# Pairing a minibinder with a cupin strand

An arginine stands midway along one strand of the target, offering a partner both a long hydrocarbon stem and a positively charged tip. The target is a cupin type-2 domain-containing protein from unclassified Candidatus Tectomicrobia, and the sequence here may be just one domain of it. All structures and binding changes below are computational predictions, and none has been confirmed by measurement.

Target sequence: MSGEGRPEGGRALAVNLGEMVRFVPGGISSRTVFKDERGQAILFCLAPGEDLLEHTAAHPAAVHILEGSGTFEMEGEVHPAAPGALFHLPARLPHAVRAEPGGKGLVFLLTMFFLPK

Starting binder, an 80-residue minibinder: QELGKFRITIYSKGYYILEVTFLDDGKYVEITVYFSFSPSKDTRSYLYIDENDNEYLLILILEEKDGKYILDIDVYKLNQ

Structure prediction before any mutation:
């Protein structure tokens, strides 16, 4: 392996997302997993009953549910948020995510694709 | 360690994207905070962990006063 010629946009990364889970009581945590000029990946942990209600993002995103349970709402429909679920969000599409009250919280990876200016 | 305090006047409860900037050891840190307030929740904790595992806790407190909302944001560094 020559080692020169690193790809633009950051460093190679291998992590176990489950080992990065961190909850704050009564709140939300976010951890930047990687970020470069093309996009970023953020691990979100919502304590039980916490939410990110009806919001948009400036960039398209994919949301992968990793642990826990809750709901994901978009386009007037409520979808189960359970491990294995994937949601694709065009830029500026309103959505809401809720961790089930009384459960174990909700863990998801948000991958954002930065739009060119 | 407390790194900063911020106060913002807002006119409705709802969803917000805030960019919070403060100094940590002489360097500027900017955090994008995604949050919402519900009618029954005036205090929220937000823990941000960066790529270097620096941990910043934000305590957001919303107070209603004179038909407006005052959002106070306290920023603490947890590790180090």

That arginine is target Arg31. The binder lays its fourth strand alongside it, making backbone hydrogen bonds to target Ile28, Ser30 and Thr32. Other binder side chains reach target Arg22 and Val24, and the stretch from Glu50 to His55. Each design is made from the best so far, called the template, and compared with it.

## The paired strand and nearby loops

What is the verdict on changing binder aspartate 50 to asparagine?

Result: Unfavourable, with much weaker predicted binding. Asp50, on the fourth strand, has no steady contact with the target, yet with asparagine the binder cannot be placed reliably. The change removes a negative charge while keeping nearly the same shape. The contacts do not explain the loss.

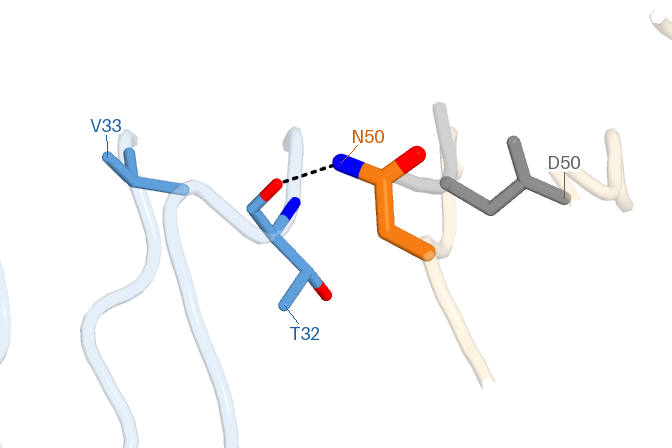
Binder aspartate 50 to asparagine near target Thr32 and Val33, with the old side chain gray, the new one orange and target residues blue. Only one of the repeated predictions is pictured each time, with dashes for its possible hydrogen bonds; a bond that most other predictions lack is treated as absent in the text.

Does changing binder serine 45 to valine strengthen the hold on the target?

Result: No, predicted binding stays roughly where it was. Both residues rest against target Val24 and make a backbone hydrogen bond with Ile28. That bond needs no particular side chain, and the extra hydrocarbon appears to add little.

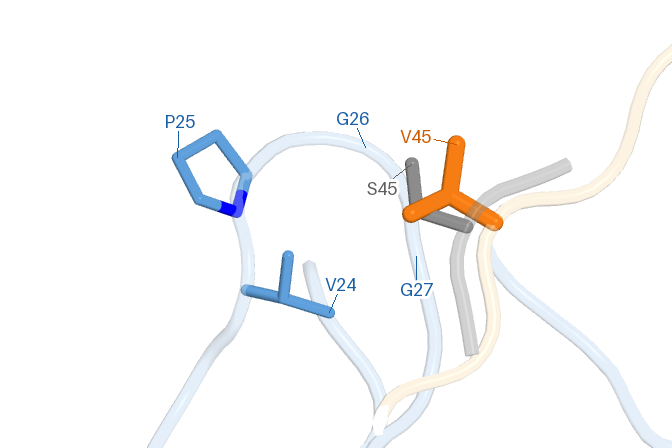
Binder serine 45 to valine beside target Val24, Pro25, Gly26 and Gly27.

How does a design with binder lysine 41 changed to tyrosine compare with the template?

Result: It is predicted to bind about as well. Lys41, in a loop, forms a salt bridge with target Glu50, whereas tyrosine finds no lasting partner. Binder Tyr46 also loses its packing against target Ser30. The bridge seems dispensable, as charge pairs open to water often are.

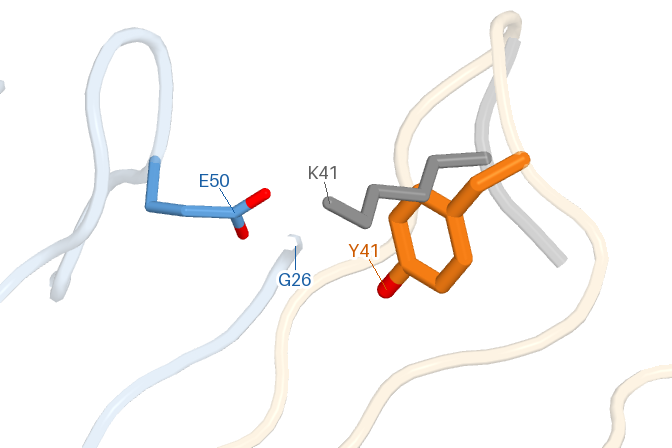
Binder lysine 41 to tyrosine, with target Gly26 and Glu50.

If only improvements are worth making, does binder lysine 41 to alanine with serine 45 to leucine qualify?

Result: It doesn't; predicted binding is flat. Ala41 gives up the bridge to target Glu50, while Leu45 keeps serine's contacts with Val24 and Ile28. Binder Tyr34 gains a contact with target Ile42. The outcome agrees with the single changes, suggesting that both positions are tolerant.

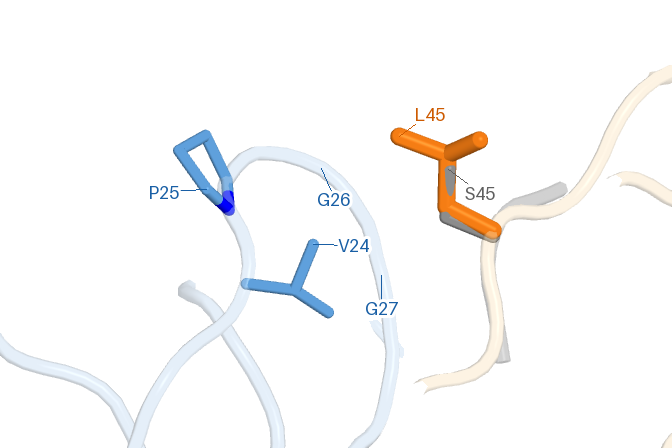
Binder serine 45 to leucine beside target Val24 through Gly27.

How would changing binder serine 38 to asparagine and aspartate 53 to glycine affect the interaction?

Result: It is expected to make little difference. Loop position 38 has no steady target contact with either residue. On the fifth strand, Gly53 abandons the aspartate's salt bridge with target Arg31. This bridge also looks dispensable, although the paired change could mask a small effect.

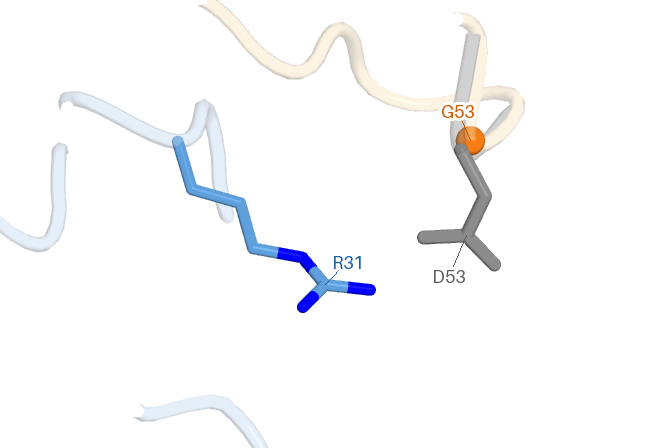
Binder aspartate 53 to glycine, with target Arg31.

## The middle of the fourth strand

What is the verdict on binder leucine 47 to threonine?

Result: Unfavourable, with a large drop in predicted binding. Leu47 nestles against target Arg22, Val24 and Ser29, while its backbone bonds to Ile28 and Ser30. With threonine, no trustworthy arrangement of the complex emerges. The shorter, more polar side chain probably cannot cover the surface that leucine does.

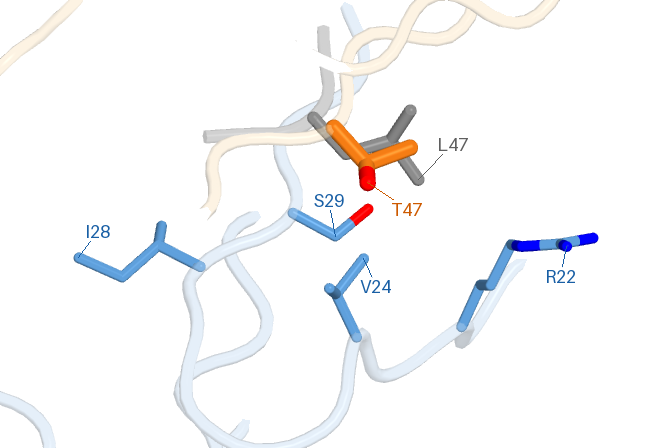
Binder leucine 47 to threonine among target Arg22, Val24, Ile28 and Ser29.

Does binder lysine 41 to methionine with leucine 47 to histidine strengthen the hold?

Result: No, computed binding gets much weaker. Met41 drops the bridge to target Glu50. His47 keeps the backbone bonds and adds a hydrogen bond to target Ser29, but loses touch with Arg22. Binder Ile49 also parts from Arg22, and binder Tyr46 stops packing against Ser30. Since position 41 tolerates other replacements, histidine is the likelier cause, though it is not tested alone.

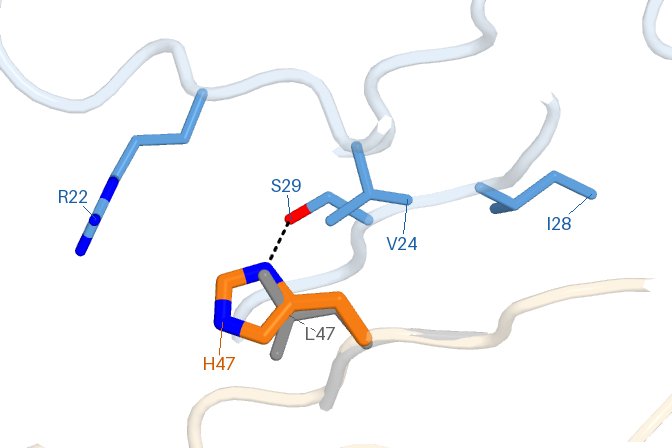
Binder leucine 47 to histidine, with target Arg22, Val24, Ile28 and Ser29.

How does the design with binder isoleucine 49 changed to glutamate compare with the template?

Result: It is predicted to bind far more weakly. Ile49 lies against target Arg22 and Arg31, with backbone bonds to Ser30 and Thr32. Glutamate stays against Arg31 and forms a salt bridge with it, but loses the Arg22 contact and the Thr32 bond. Elsewhere, binder Tyr15 gains target Leu52 and binder Ser36 bonds to the Asp51 backbone. An opposite charge looks natural beside arginines, but isoleucine's fit against them and its strong preference for strands seem to matter more.

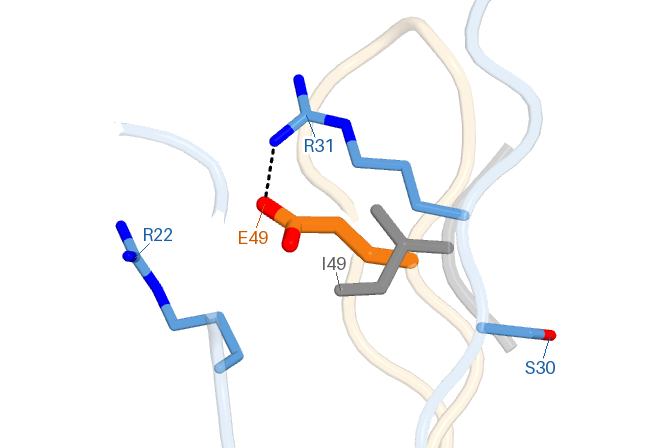
Binder isoleucine 49 to glutamate, with target Arg22, Ser30 and Arg31.

Does binder tyrosine 48 to glutamate with isoleucine 49 to leucine qualify as an improvement?

Result: It doesn't; predicted binding goes down. Tyr48 only grazes target Ser30 and Thr32, while Glu48 hydrogen-bonds to Ser30. Leu49 loses the Arg22 contact and the Thr32 backbone bond, just as glutamate does there. This hints that isoleucine's branching near the backbone matters beyond its greasiness, but either change could contribute.

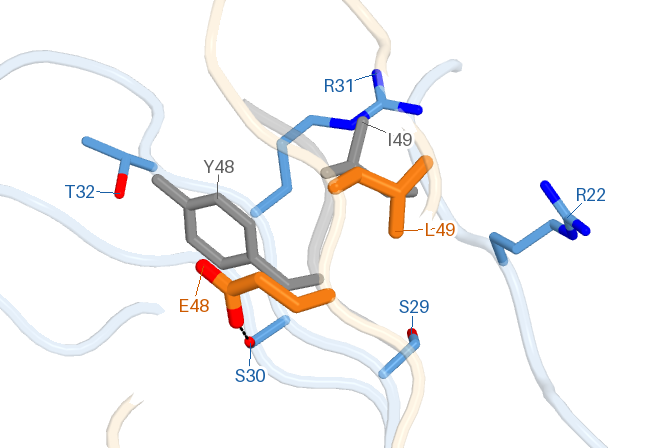
Binder tyrosine 48 to glutamate and isoleucine 49 to leucine, with target Arg22 and Ser29 through Thr32.

How would binder leucine 47 to phenylalanine with aspartate 53 to arginine affect the interaction?

Result: It would greatly weaken it, according to the prediction. The binder's position becomes too uncertain to read new contacts. Phenylalanine may be too bulky for leucine's place by target Val24, and Arg53 puts a positive charge where aspartate paired with target Arg31. The two effects cannot be separated.

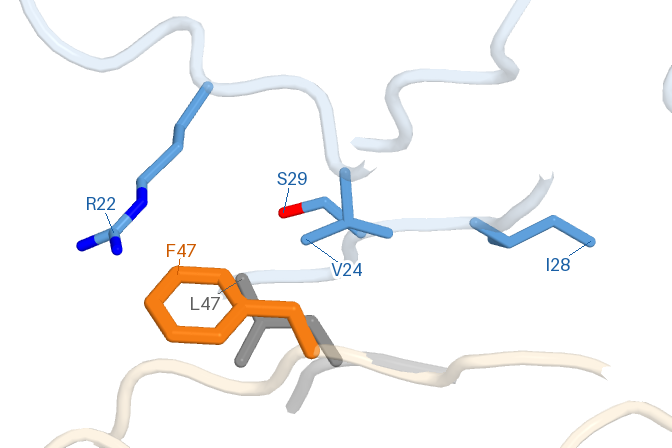
Binder leucine 47 to phenylalanine, with target Arg22, Val24, Ile28 and Ser29.

## The Glu50 to His55 stretch and the neighbouring strand

What is the verdict on binder tyrosine 15 to phenylalanine?

Result: Favourable: predicted binding improves, and this design becomes the template. Tyr15, on the second strand, leans against target Glu54 and His55. Phenylalanine keeps His55 but trades Glu54 for Leu52. Removing the hydroxyl plausibly lets the ring settle against a more hydrophobic neighbour.

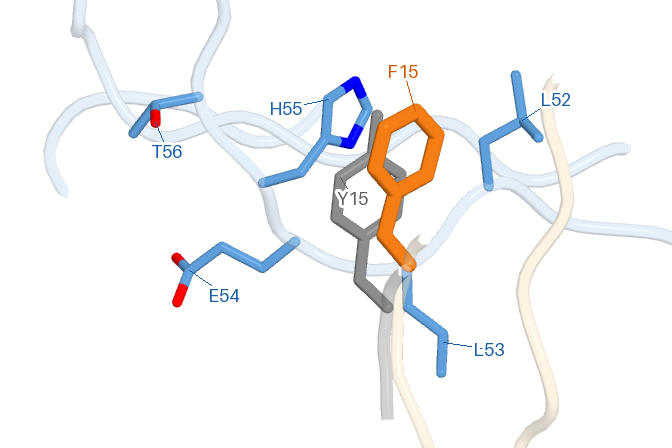
Binder tyrosine 15 to phenylalanine, with target Leu52 through Thr56.

Does binder leucine 47 to histidine with leucine 78 to isoleucine strengthen the hold?

Result: No, modelled binding gets much weaker. Loop residue Leu78 merely brushes target Arg22, and isoleucine makes no steady contact. His47 retains all of leucine's partners here, including Arg22, and adds a hydrogen bond to Ser29, so lost contacts offer little explanation. Both designs with His47 fare badly, which suggests that a polar ring is a poor substitute for leucine.

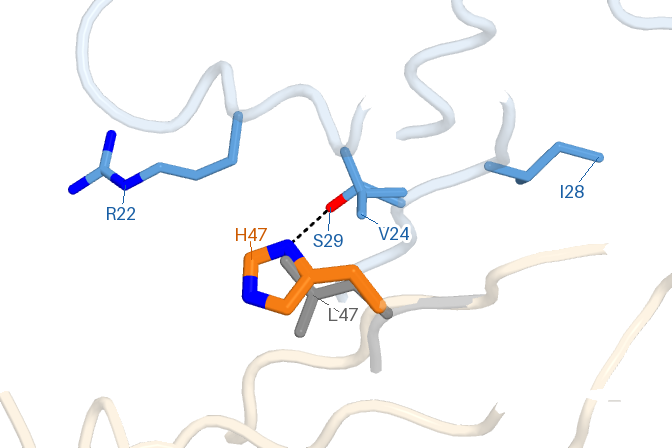
Binder leucine 47 to histidine, with target Arg22, Val24, Ile28 and Ser29.

How does a design with binder glutamate 2 to lysine and arginine 44 to alanine compare with the template?

Result: It is predicted to bind more tightly, and both changes join Phe15 in the template. Position 2, on the first strand, has no steady target contact before or after. Arg44, on the fourth strand, forms salt bridges with target Glu50 and Asp51 and bonds to the Asp51 backbone, whereas alanine just skims Gly26. Losing those interactions does not explain a gain. Removing a bulky side chain might let nearby residues fit better, but neither change can take sole credit.

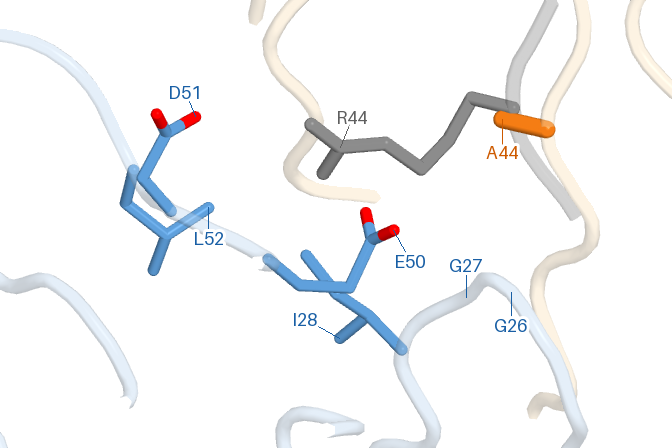
Binder arginine 44 to alanine, with target Gly26 through Ile28 and Glu50 through Leu52.

Does binder serine 36 to proline with lysine 41 to arginine qualify as an improvement?

Result: It doesn't; predicted binding falls sharply. In the current template, Ser36 on the third strand touches target Leu53 and hydrogen-bonds to its backbone. Proline contacts Ile28, Leu52 and Leu53 but loses that bond. Arg41 preserves the bridge to target Glu50. Proline is the likelier cause, since it cannot donate a hydrogen bond and tends to distort strands, though it is not isolated here.

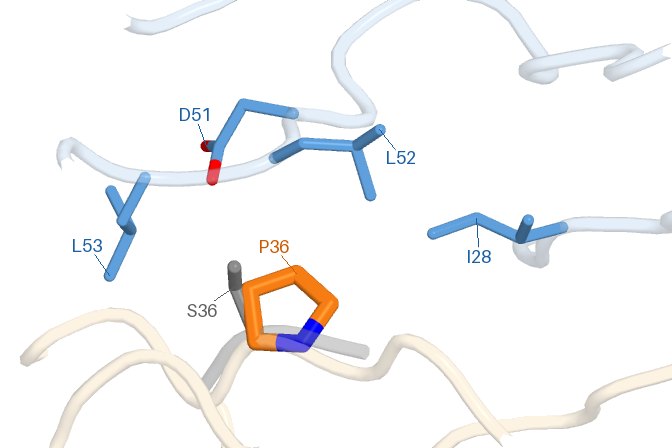
Binder serine 36 to proline, with target Ile28, Asp51, Leu52 and Leu53.

How would binder aspartate 50 to threonine affect the interaction?

Result: It is expected to weaken it greatly. Asp50 makes only glancing contact with target Thr32, while threonine lies against Arg31, and the paired strand rearranges. Binder Ser45 loses target Val24 and its backbone bond to Ile28, and binder Tyr46 exchanges packing against Ile28 for a backbone bond to it. Binder Tyr48 now bonds to target Arg22, and binder Ser38 reaches Leu53. With asparagine also faring poorly, aspartate may help hold the local shape or supply a useful charge.

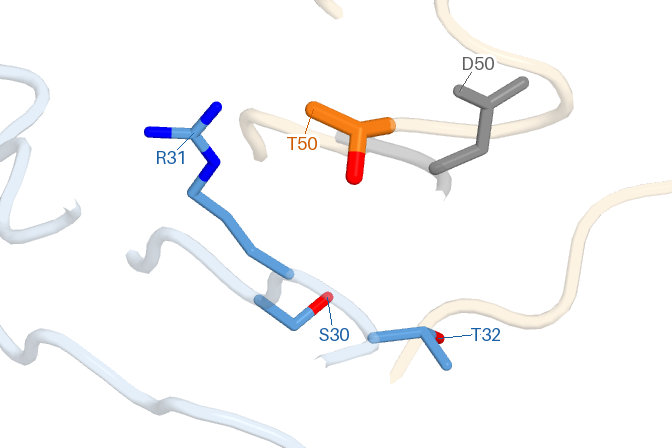
Binder aspartate 50 to threonine, with target Ser30, Arg31 and Thr32.

What is the verdict on binder phenylalanine 15 to tyrosine with alanine 44 to arginine?

Result: Unfavourable, with much weaker predicted binding. Phe15 now contacts target Leu52, Leu53 and His55, and tyrosine loses Leu53. Arg44 regains its bridge to target Glu50, and binder Ser36 bonds to Asp51 again. This design restores two starting residues while keeping Lys2, so the lysine alone seems unable to sustain the predicted gains.

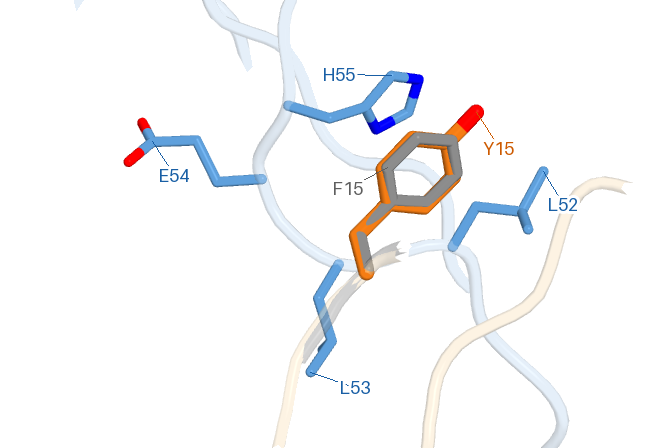
Binder phenylalanine 15 to tyrosine, with target Leu52, Leu53, Glu54 and His55.

Does binder serine 36 to arginine with tyrosine 48 to phenylalanine strengthen the hold?

Result: No, predicted binding gets weaker. Arg36 touches target Asp51 and Leu53 and forms a salt bridge with Asp51, but gives up serine's bond to the Leu53 backbone. Phe48 lacks the hydrogen bond that Tyr48 makes to target Thr32 in this template. Binder Ile17 gains target His55, and binder Tyr34 shifts from Ile42 to Leu52. Either lost hydrogen bond could underlie the decline.

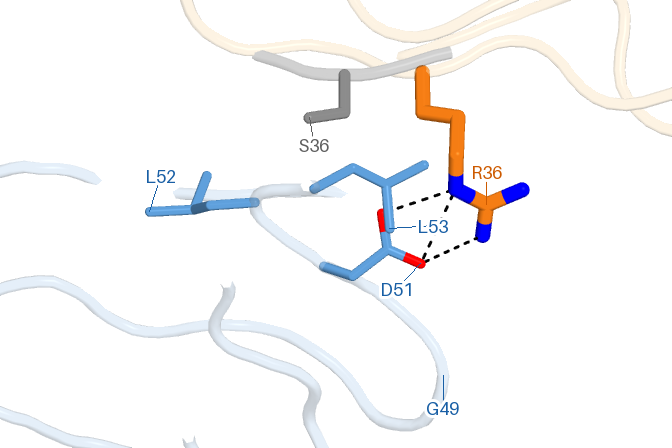
Binder serine 36 to arginine, with target Gly49, Asp51, Leu52 and Leu53.

## The whole interface

The best design carries glutamate 2 to lysine, tyrosine 15 to phenylalanine and arginine 44 to alanine. It is predicted to bind far better than the starting binder, and its interface is modelled with confidence.

Final binder: QKLGKFRITIYSKGFYILEVTFLDDGKYVEITVYFSFSPSKDTASYLYIDENDNEYLLILILEEKDGKYILDIDVYKLNQ

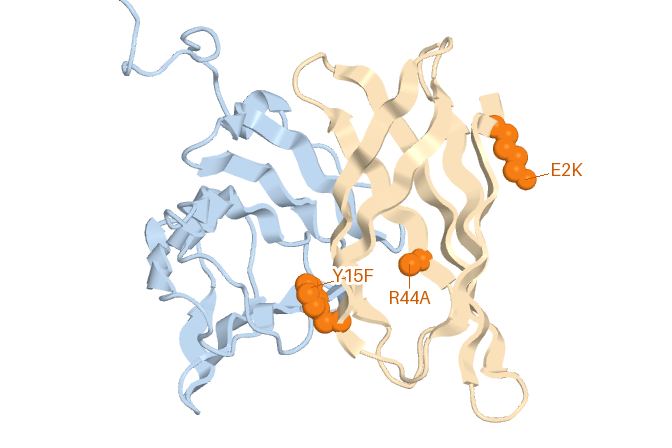
The final complex, with the target pale blue, the binder pale orange and the side chains that differ from the start as orange spheres.

The predictions favour a binder strand paired with target Ile28, Ser30 and Thr32, carrying aliphatic side chains of the right shape. These are leucine at binder position 47, against target Arg22, Val24 and Ser29, and isoleucine at 49, against Arg22 and Arg31. Binder Asp50 is worth keeping despite its scant contact.

Across the interface, they favour phenylalanine at binder position 15 against target Leu52, Leu53 and His55. With less certainty, because these changes come in pairs, they also favour a small residue at 44 and the hydroxyl-bearing Ser36 and Tyr48. Binder positions 41 and 45 appear tolerant.

The predictions argue against polar or aromatic replacements at binder position 47, glutamate at 49, and probably proline in the third strand. They give no reason to trade close packing or backbone hydrogen bonds for an extra salt bridge.